The target is a Roadblock/LAMTOR2 domain-containing protein from Micromonospora, possibly a single domain of it.

Target sequence: MDVDTMVGTELLRLRRRRPEVAGAVLAGTDGLVIGSDLPGTEATHLAALAAAGFGVASRVATTVRRGAFQEALVRTAGGTVVTYPAGRDALLTLIADTTDDLEGLHAEARKVAHRAGSALDARPRAATPDAHAPLAHRPARTTLPRRTTHHTWSRPPIR

Starting minibinder: MSARDLLRLIRRLLRENRIRMRIERISPDTIRVTLRRFYRGRLYEQTREVDLRSYFGGEGISPEDGLFLLAANILAQVFNFIRKSERAAR

All structures and effects on binding described here are computed predictions, not measurements.

## Step 1: Arg15

The mutation p.Arg15Tyr replaces an arginine in the binder's first helix that has no lasting hold on the target. In this variant, predicted binding is about as strong as in the incumbent, the best design so far. Tyrosine finds no partner either, and the starting design stays.

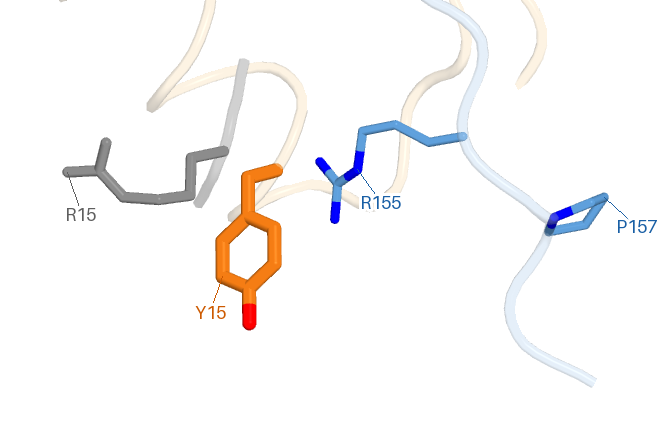
Close-up of p.Arg15Tyr with target Arg155 and Pro157, showing the old side chain in gray, the new in orange and target residues in blue. These views use one predicted model apiece and draw its polar contacts as dashes; the text follows the consensus of the predictions, so the two can differ.

## Step 2: Arg11

In the same helix, p.Arg11Lys changes another unengaged arginine. The mutation is expected to leave the binder holding the target about as tightly, and is not kept. Lysine preserves the charge and only grazes target Arg155.

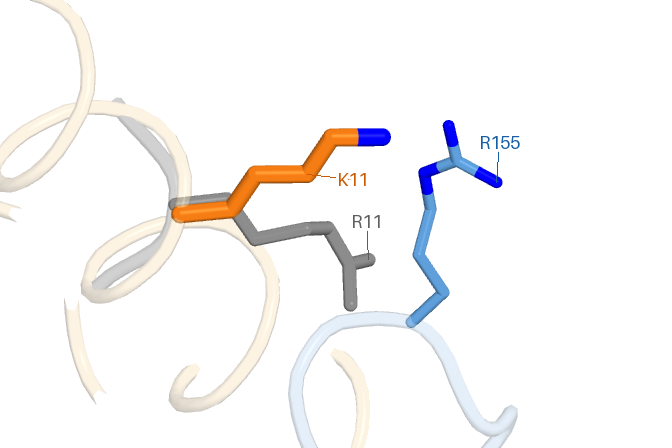
The p.Arg11Lys site with target Arg155.

## Step 3: Phe79

In the third helix, p.Phe79Thr removes a ring that lies against target Gly55, Val56 and Arg59. The variant is predicted to perform worse than the incumbent and is discarded. The model cannot place it reliably on the target. Glycine leaves room on a helix surface, which a broad ring probably fills better than a short, polar threonine.

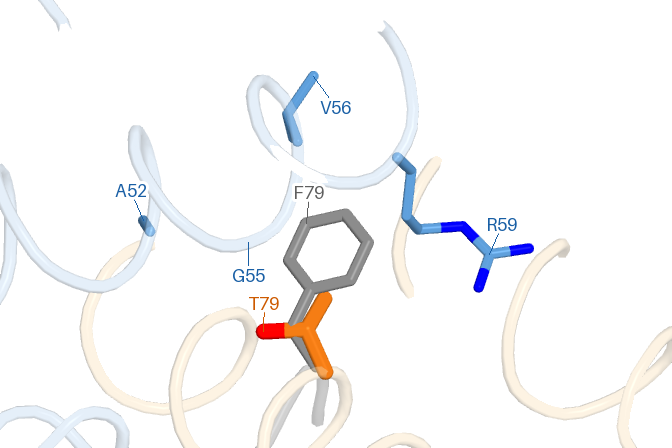
The p.Phe79Thr site with target Ala52, Gly55, Val56 and Arg59.

## Step 4: Leu43 and Leu69

This step combines p.Leu43Tyr and p.Leu69Tyr. Leu43, in the third strand, brushes target Pro134, Leu135 and Ala136, while Leu69, in the third helix, rests on target His45 and Leu49. Predicted binding is stronger, and the variant becomes the incumbent.

Tyr43 only skims target Leu135, whereas Tyr69 keeps both partners. The binder resettles: its Tyr55 trades packing against target His45 for Thr44 and gains a backbone hydrogen bond to His45, and its Asn73 bonds to the target's Asp30 backbone. An aromatic ring may suit the histidine and leucine, but neither mutation can be credited alone.

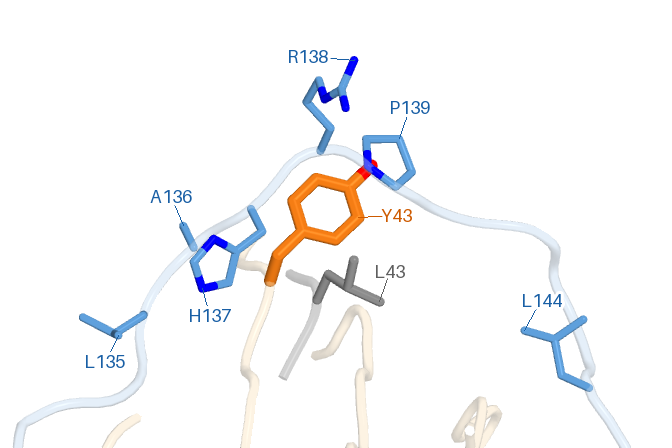
The p.Leu43Tyr site with target Leu135 through Pro139 and Leu144.

## Step 5: Tyr43 and Glu45

Both p.Tyr43Phe and p.Glu45Pro fall in the third strand, where Tyr43 skims target Leu135 and Glu45 has no regular partner. The pair probably leaves the binder attached less tightly, and is dropped. Neither new residue engages the target, and binder Asn73 loses a hydrogen bond to the target's Gly31 backbone. Proline may distort the strand, though the missing tyrosine hydroxyl could also matter.

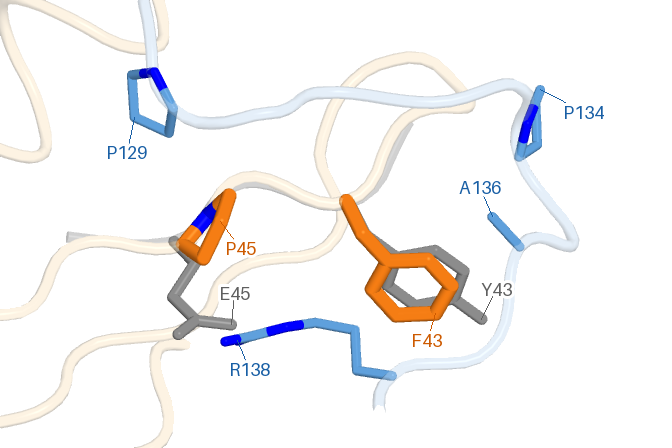
The p.Tyr43Phe and p.Glu45Pro sites with target Pro129, Pro134, Ala136 and Arg138, the old binder overlaid on the new pose.

## Step 6: Ser54

In the second helix, p.Ser54Ala trims a serine that sits against target Thr44. The variant's predicted performance is on par with the incumbent, which stays. Alanine keeps the contact, suggesting that the hydroxyl is dispensable, and binder Gln77 settles against target Asp30.

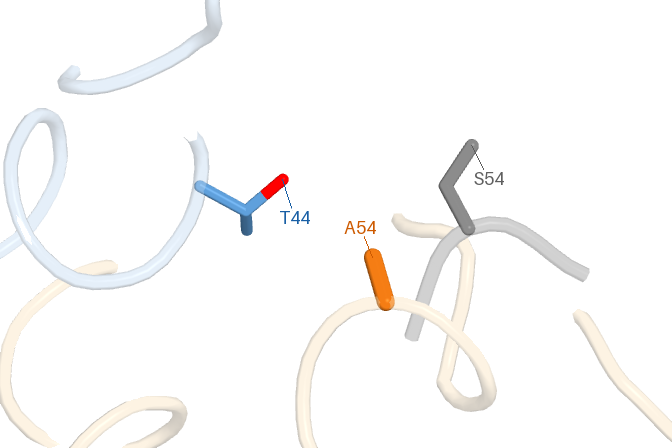
The p.Ser54Ala site with target Thr44.

## Step 7: Leu7

The mutation p.Leu7Met alters a first-helix leucine that touched target Trp153 in the starting design but no longer does so consistently. Modelled binding is about as strong as before, so leucine remains. Methionine reaches Trp153, but this contact near the target's C-terminus appears to add little.

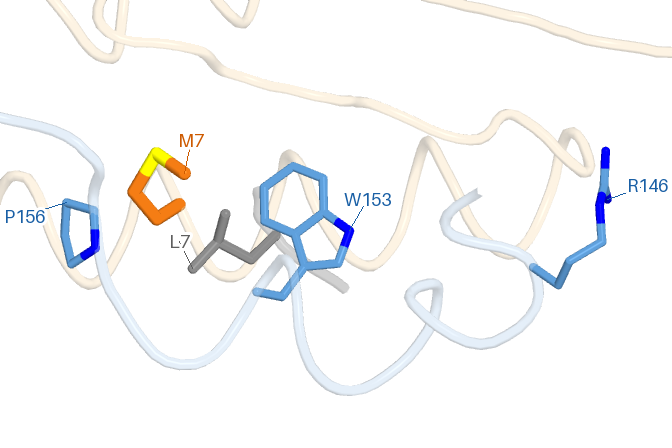
The p.Leu7Met site with target Arg146, Trp153 and Pro156.

## Step 8: Arg20

In the first strand, p.Arg20Gln neutralizes an arginine lying clear of the target. The binder is expected to hold about as tightly, and the incumbent stands. Glutamine is equally unengaged, which likely explains the indifference.

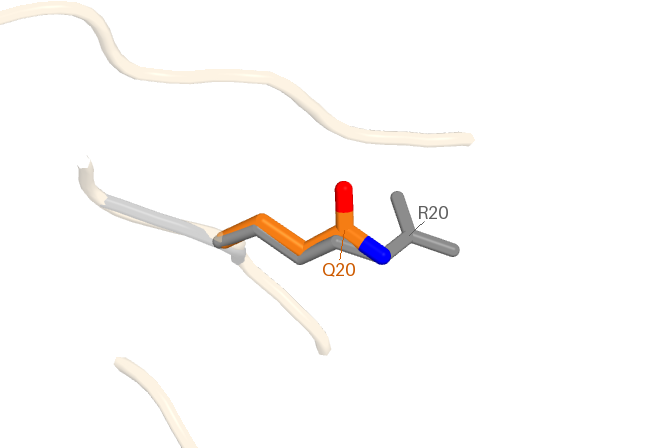
The p.Arg20Gln site, the old binder overlaid on the new pose, with no target residue near enough to draw.

## Step 9: Glu45 and Ile61

Here p.Glu45Asp shortens the unpartnered strand glutamate, and p.Ile61Leu changes a loop residue touching target Thr41 and His45. The variant is predicted to match the incumbent and is not adopted. Asp45 meets target Leu135, Leu61 retains only target His45, and binder Tyr55 swaps its backbone hydrogen bond to that histidine for packing. These small changes may offset one another.

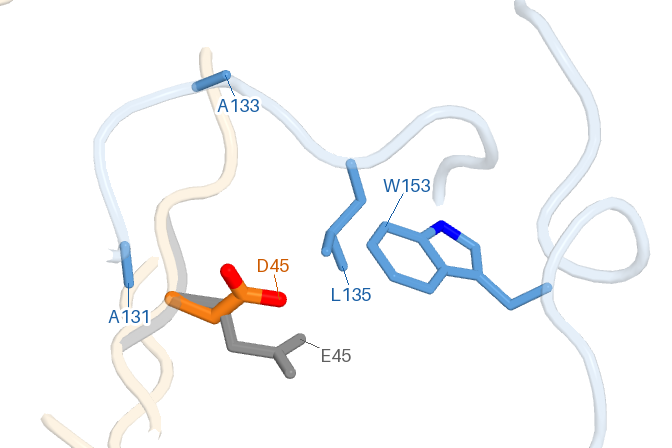
The p.Glu45Asp site with target Ala131, Ala133, Leu135 and Trp153, the old binder overlaid on the new pose.

## Step 10: Arg22 and Tyr69

The mutation p.Arg22Met, at an unengaged first-strand position, accompanies p.Tyr69Glu, which removes the ring covering target His45 and Leu49. Predicted binding is far weaker than in the incumbent, and both are rejected.

Met22 just reaches target Arg147. Glu69 touches and hydrogen-bonds to target His45 but abandons Leu49, and binder Tyr55 loses its backbone bond to His45. Putting a charge on a patch that leucine and tyrosine both covered is the likelier cause, although it is not tested alone.

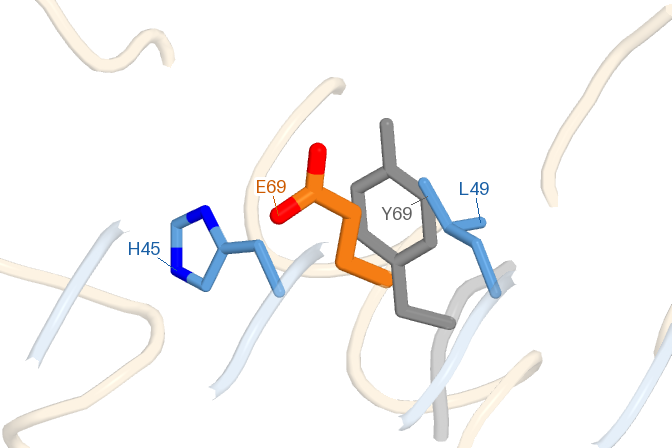
The p.Tyr69Glu site with target His45 and Leu49.

## Step 11: Asn80

In the third helix, p.Asn80Asp replaces an amide that hydrogen-bonds to target Thr29 and nestles against Thr29 and Asp30. The mutation is predicted to tighten binding, giving a new incumbent.

Aspartate keeps those contacts but brings like charge near target Asp30. Binder Gln77 now touches Asp30, while binder Lys84 loses its salt bridge to target Asp89. A carboxylate may accept the threonine's hydrogen bond more strongly, but the contacts do not clearly explain the gain.

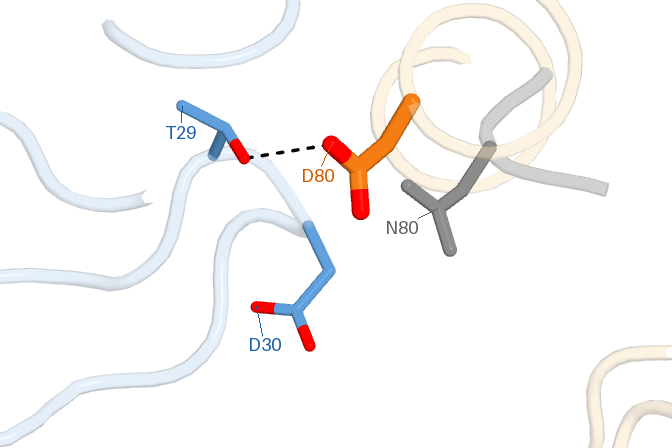
The p.Asn80Asp site with target Thr29 and Asp30.

## Step 12: Arg48

In the third strand, p.Arg48Tyr replaces an arginine that forms a salt bridge with target Asp30 and leans on Leu32. The variant is expected to perform worse, so arginine stays.

Tyrosine touches target Asp30 but cannot balance its charge, which may matter especially with binder Asp80 nearby. Binder Tyr55 and Asn73 also lose their hydrogen bonds to the target, though Asn73 gains contact with target Ala48.

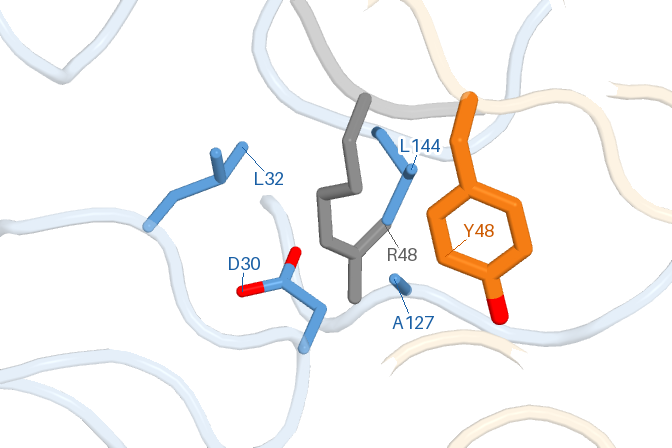
The p.Arg48Tyr site with target Asp30, Leu32, Ala127 and Leu144.

## Step 13: Glu24

The mutation p.Glu24Lys reverses a first-strand charge in faint contact with target Arg147 and Thr149. Computed binding is about as strong as in the incumbent, which is retained. Lysine loses both contacts, suggesting that they contribute little.

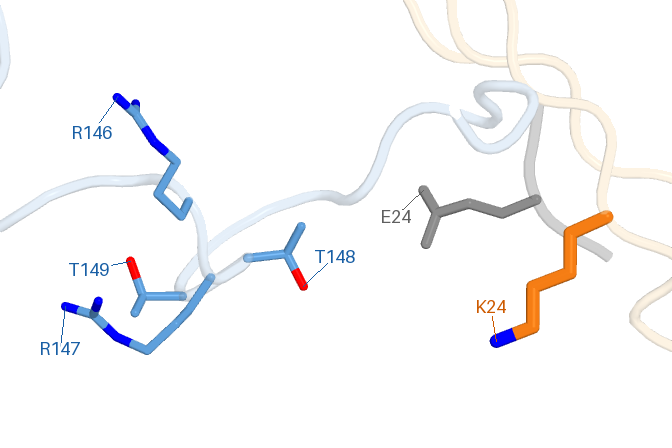
The p.Glu24Lys site with target Arg146 through Thr149.

## Step 14: Asn73

In the third helix, p.Asn73Leu removes an amide that hydrogen-bonds to the backbone of target Asp30 and Gly31. The binder is predicted to hold the target far more tightly, and this variant becomes the incumbent.

Leucine fits against target Gly31, Leu32 and Ala48, while binder Tyr44 lets go of target Ala131. The site offers mostly nonpolar surface. Burying it probably repays more than the hydrogen bonds did, since an amide must give up bonds to water to form them.

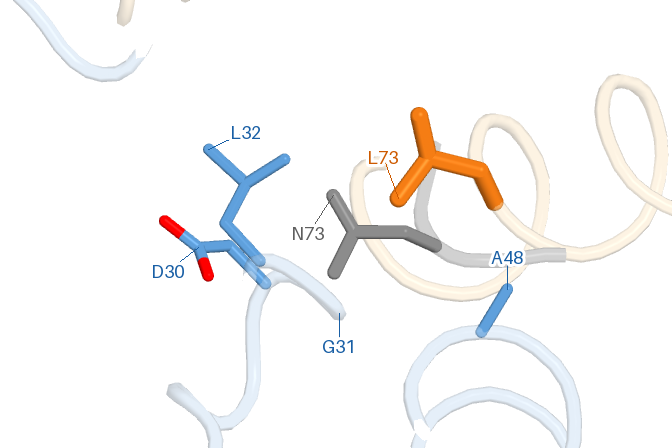
The p.Asn73Leu site with target Asp30, Gly31, Leu32 and Ala48.

## Step 15: Ser54

The mutation p.Ser54Ala returns in the new background, where serine still adjoins target Thr44. Predicted performance is again level with the incumbent, and serine stays. Alanine preserves the contact, so either small residue seems sufficient.

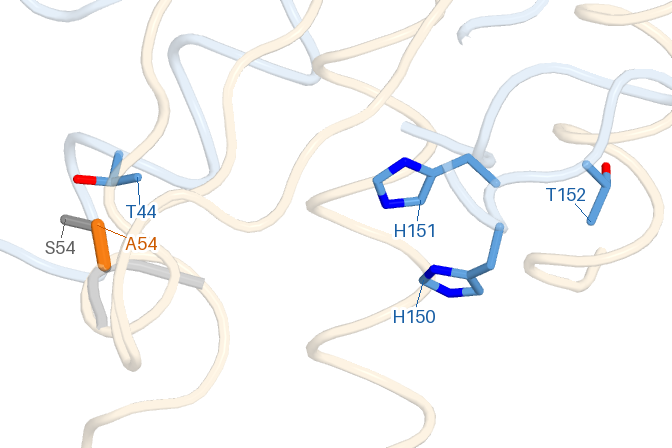
The p.Ser54Ala site with target Thr44, His150, His151 and Thr152.

## Step 16: Tyr55

In the second helix, p.Tyr55Ile replaces a residue that rests on target Thr44 and makes a backbone hydrogen bond with His45. Predicted binding is essentially unchanged, as is the incumbent. Isoleucine gives up the Thr44 contact but keeps the bond, which evidently needs no ring.

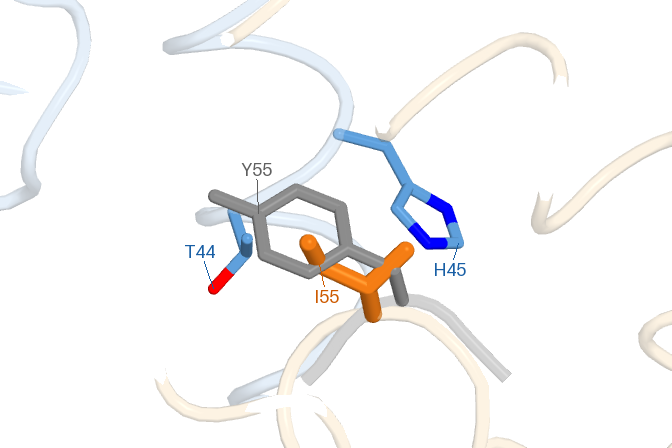
The p.Tyr55Ile site with target Thr44 and His45, the old binder overlaid on the new pose.

## Step 17: Asn17 and Arg53

This step pairs p.Asn17Tyr in the first helix with p.Arg53Glu in the second, both at positions without lasting target contact. The binder probably holds about as tightly, and neither is kept. Tyr17 lies against target Arg59 and hydrogen-bonds to it, while Glu53 stays free. Binder Arg83 loses touch with target Phe54, perhaps cancelling any benefit.

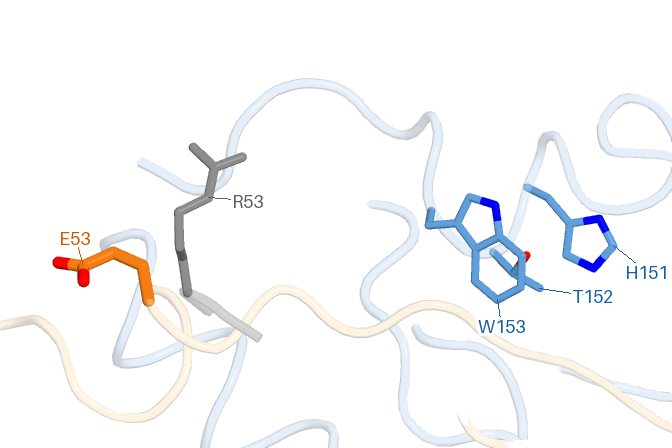
The p.Arg53Glu site with target His151, Thr152 and Trp153.

## Step 18: Tyr55 and Leu67

Here p.Tyr55Ile, at the residue bordering target Thr44 and His45, joins p.Leu67Asp, at an unengaged third-helix position. The variant is predicted to perform on par with the incumbent and is set aside. Ile55 again keeps only its backbone bond. Asp67 forms a salt bridge with target Arg155, but this link to the C-terminal stretch brings no evident advantage.

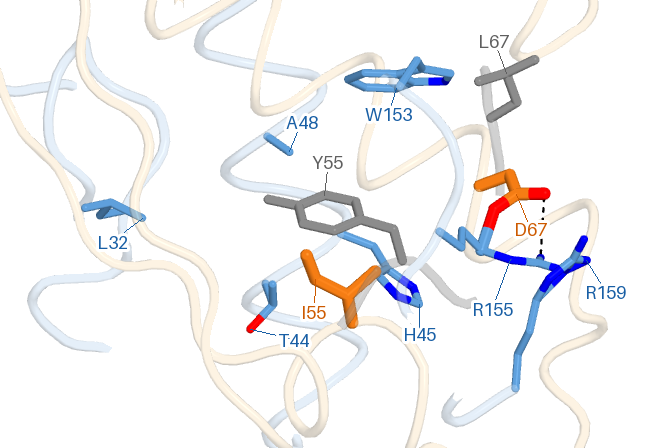
The p.Tyr55Ile and p.Leu67Asp sites with target Leu32, Thr44, His45, Ala48, Trp153, Arg155 and Arg159.

## What the target wants

The best design is the incumbent from step 14, carrying p.Leu43Tyr, p.Leu69Tyr, p.Asn73Leu and p.Asn80Asp. Its interface is modelled with confidence, and its predicted binding is far better than that of the starting design.

Final sequence: MSARDLLRLIRRLLRENRIRMRIERISPDTIRVTLRRFYRGRYYEQTREVDLRSYFGGEGISPEDGLFYLAALILAQVFDFIRKSERAAR

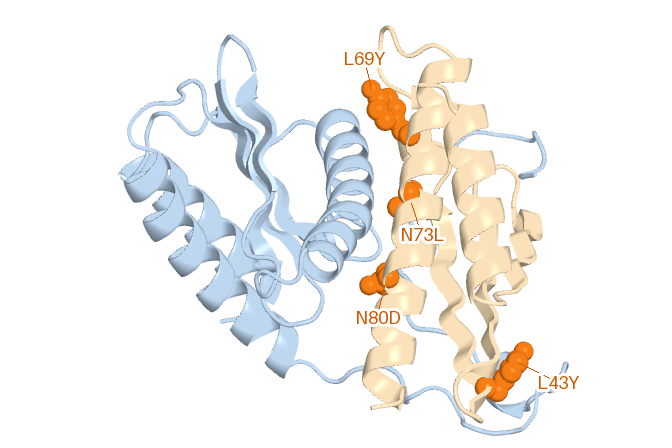
The final complex, with the target in pale blue, the binder in pale orange and side chains differing from the start as orange spheres.

The predictions favor an interface carried by the binder's third helix, with large, mainly nonpolar side chains along one face. Tyr69 covers target His45 and Leu49, Leu73 meets target Gly31, Leu32 and Ala48, and Phe79 lies over target Gly55, Val56 and Arg59. Between them, binder Ala72, Leu75 and Ala76, never varied here, fit against target Ala48, Ala51 and Ala52.

Beside that face, the predictions favor polar partners for the target's loops: aspartate at binder position 80 for target Thr29, and arginine at binder position 48 for target Asp30. Binder Arg83 and Arg87, also untested, form salt bridges with target Asp89. Binder position 54 accepts serine or alanine, and position 55 tyrosine or isoleucine.

The models argue against a small polar residue at binder position 79, asparagine in place of Leu73, and loss of the charge at 48. On the less certain evidence of paired mutations, they also disfavor glutamate at 69 and proline at 45. New contacts with the target's C-terminal stretch bring no predicted gain.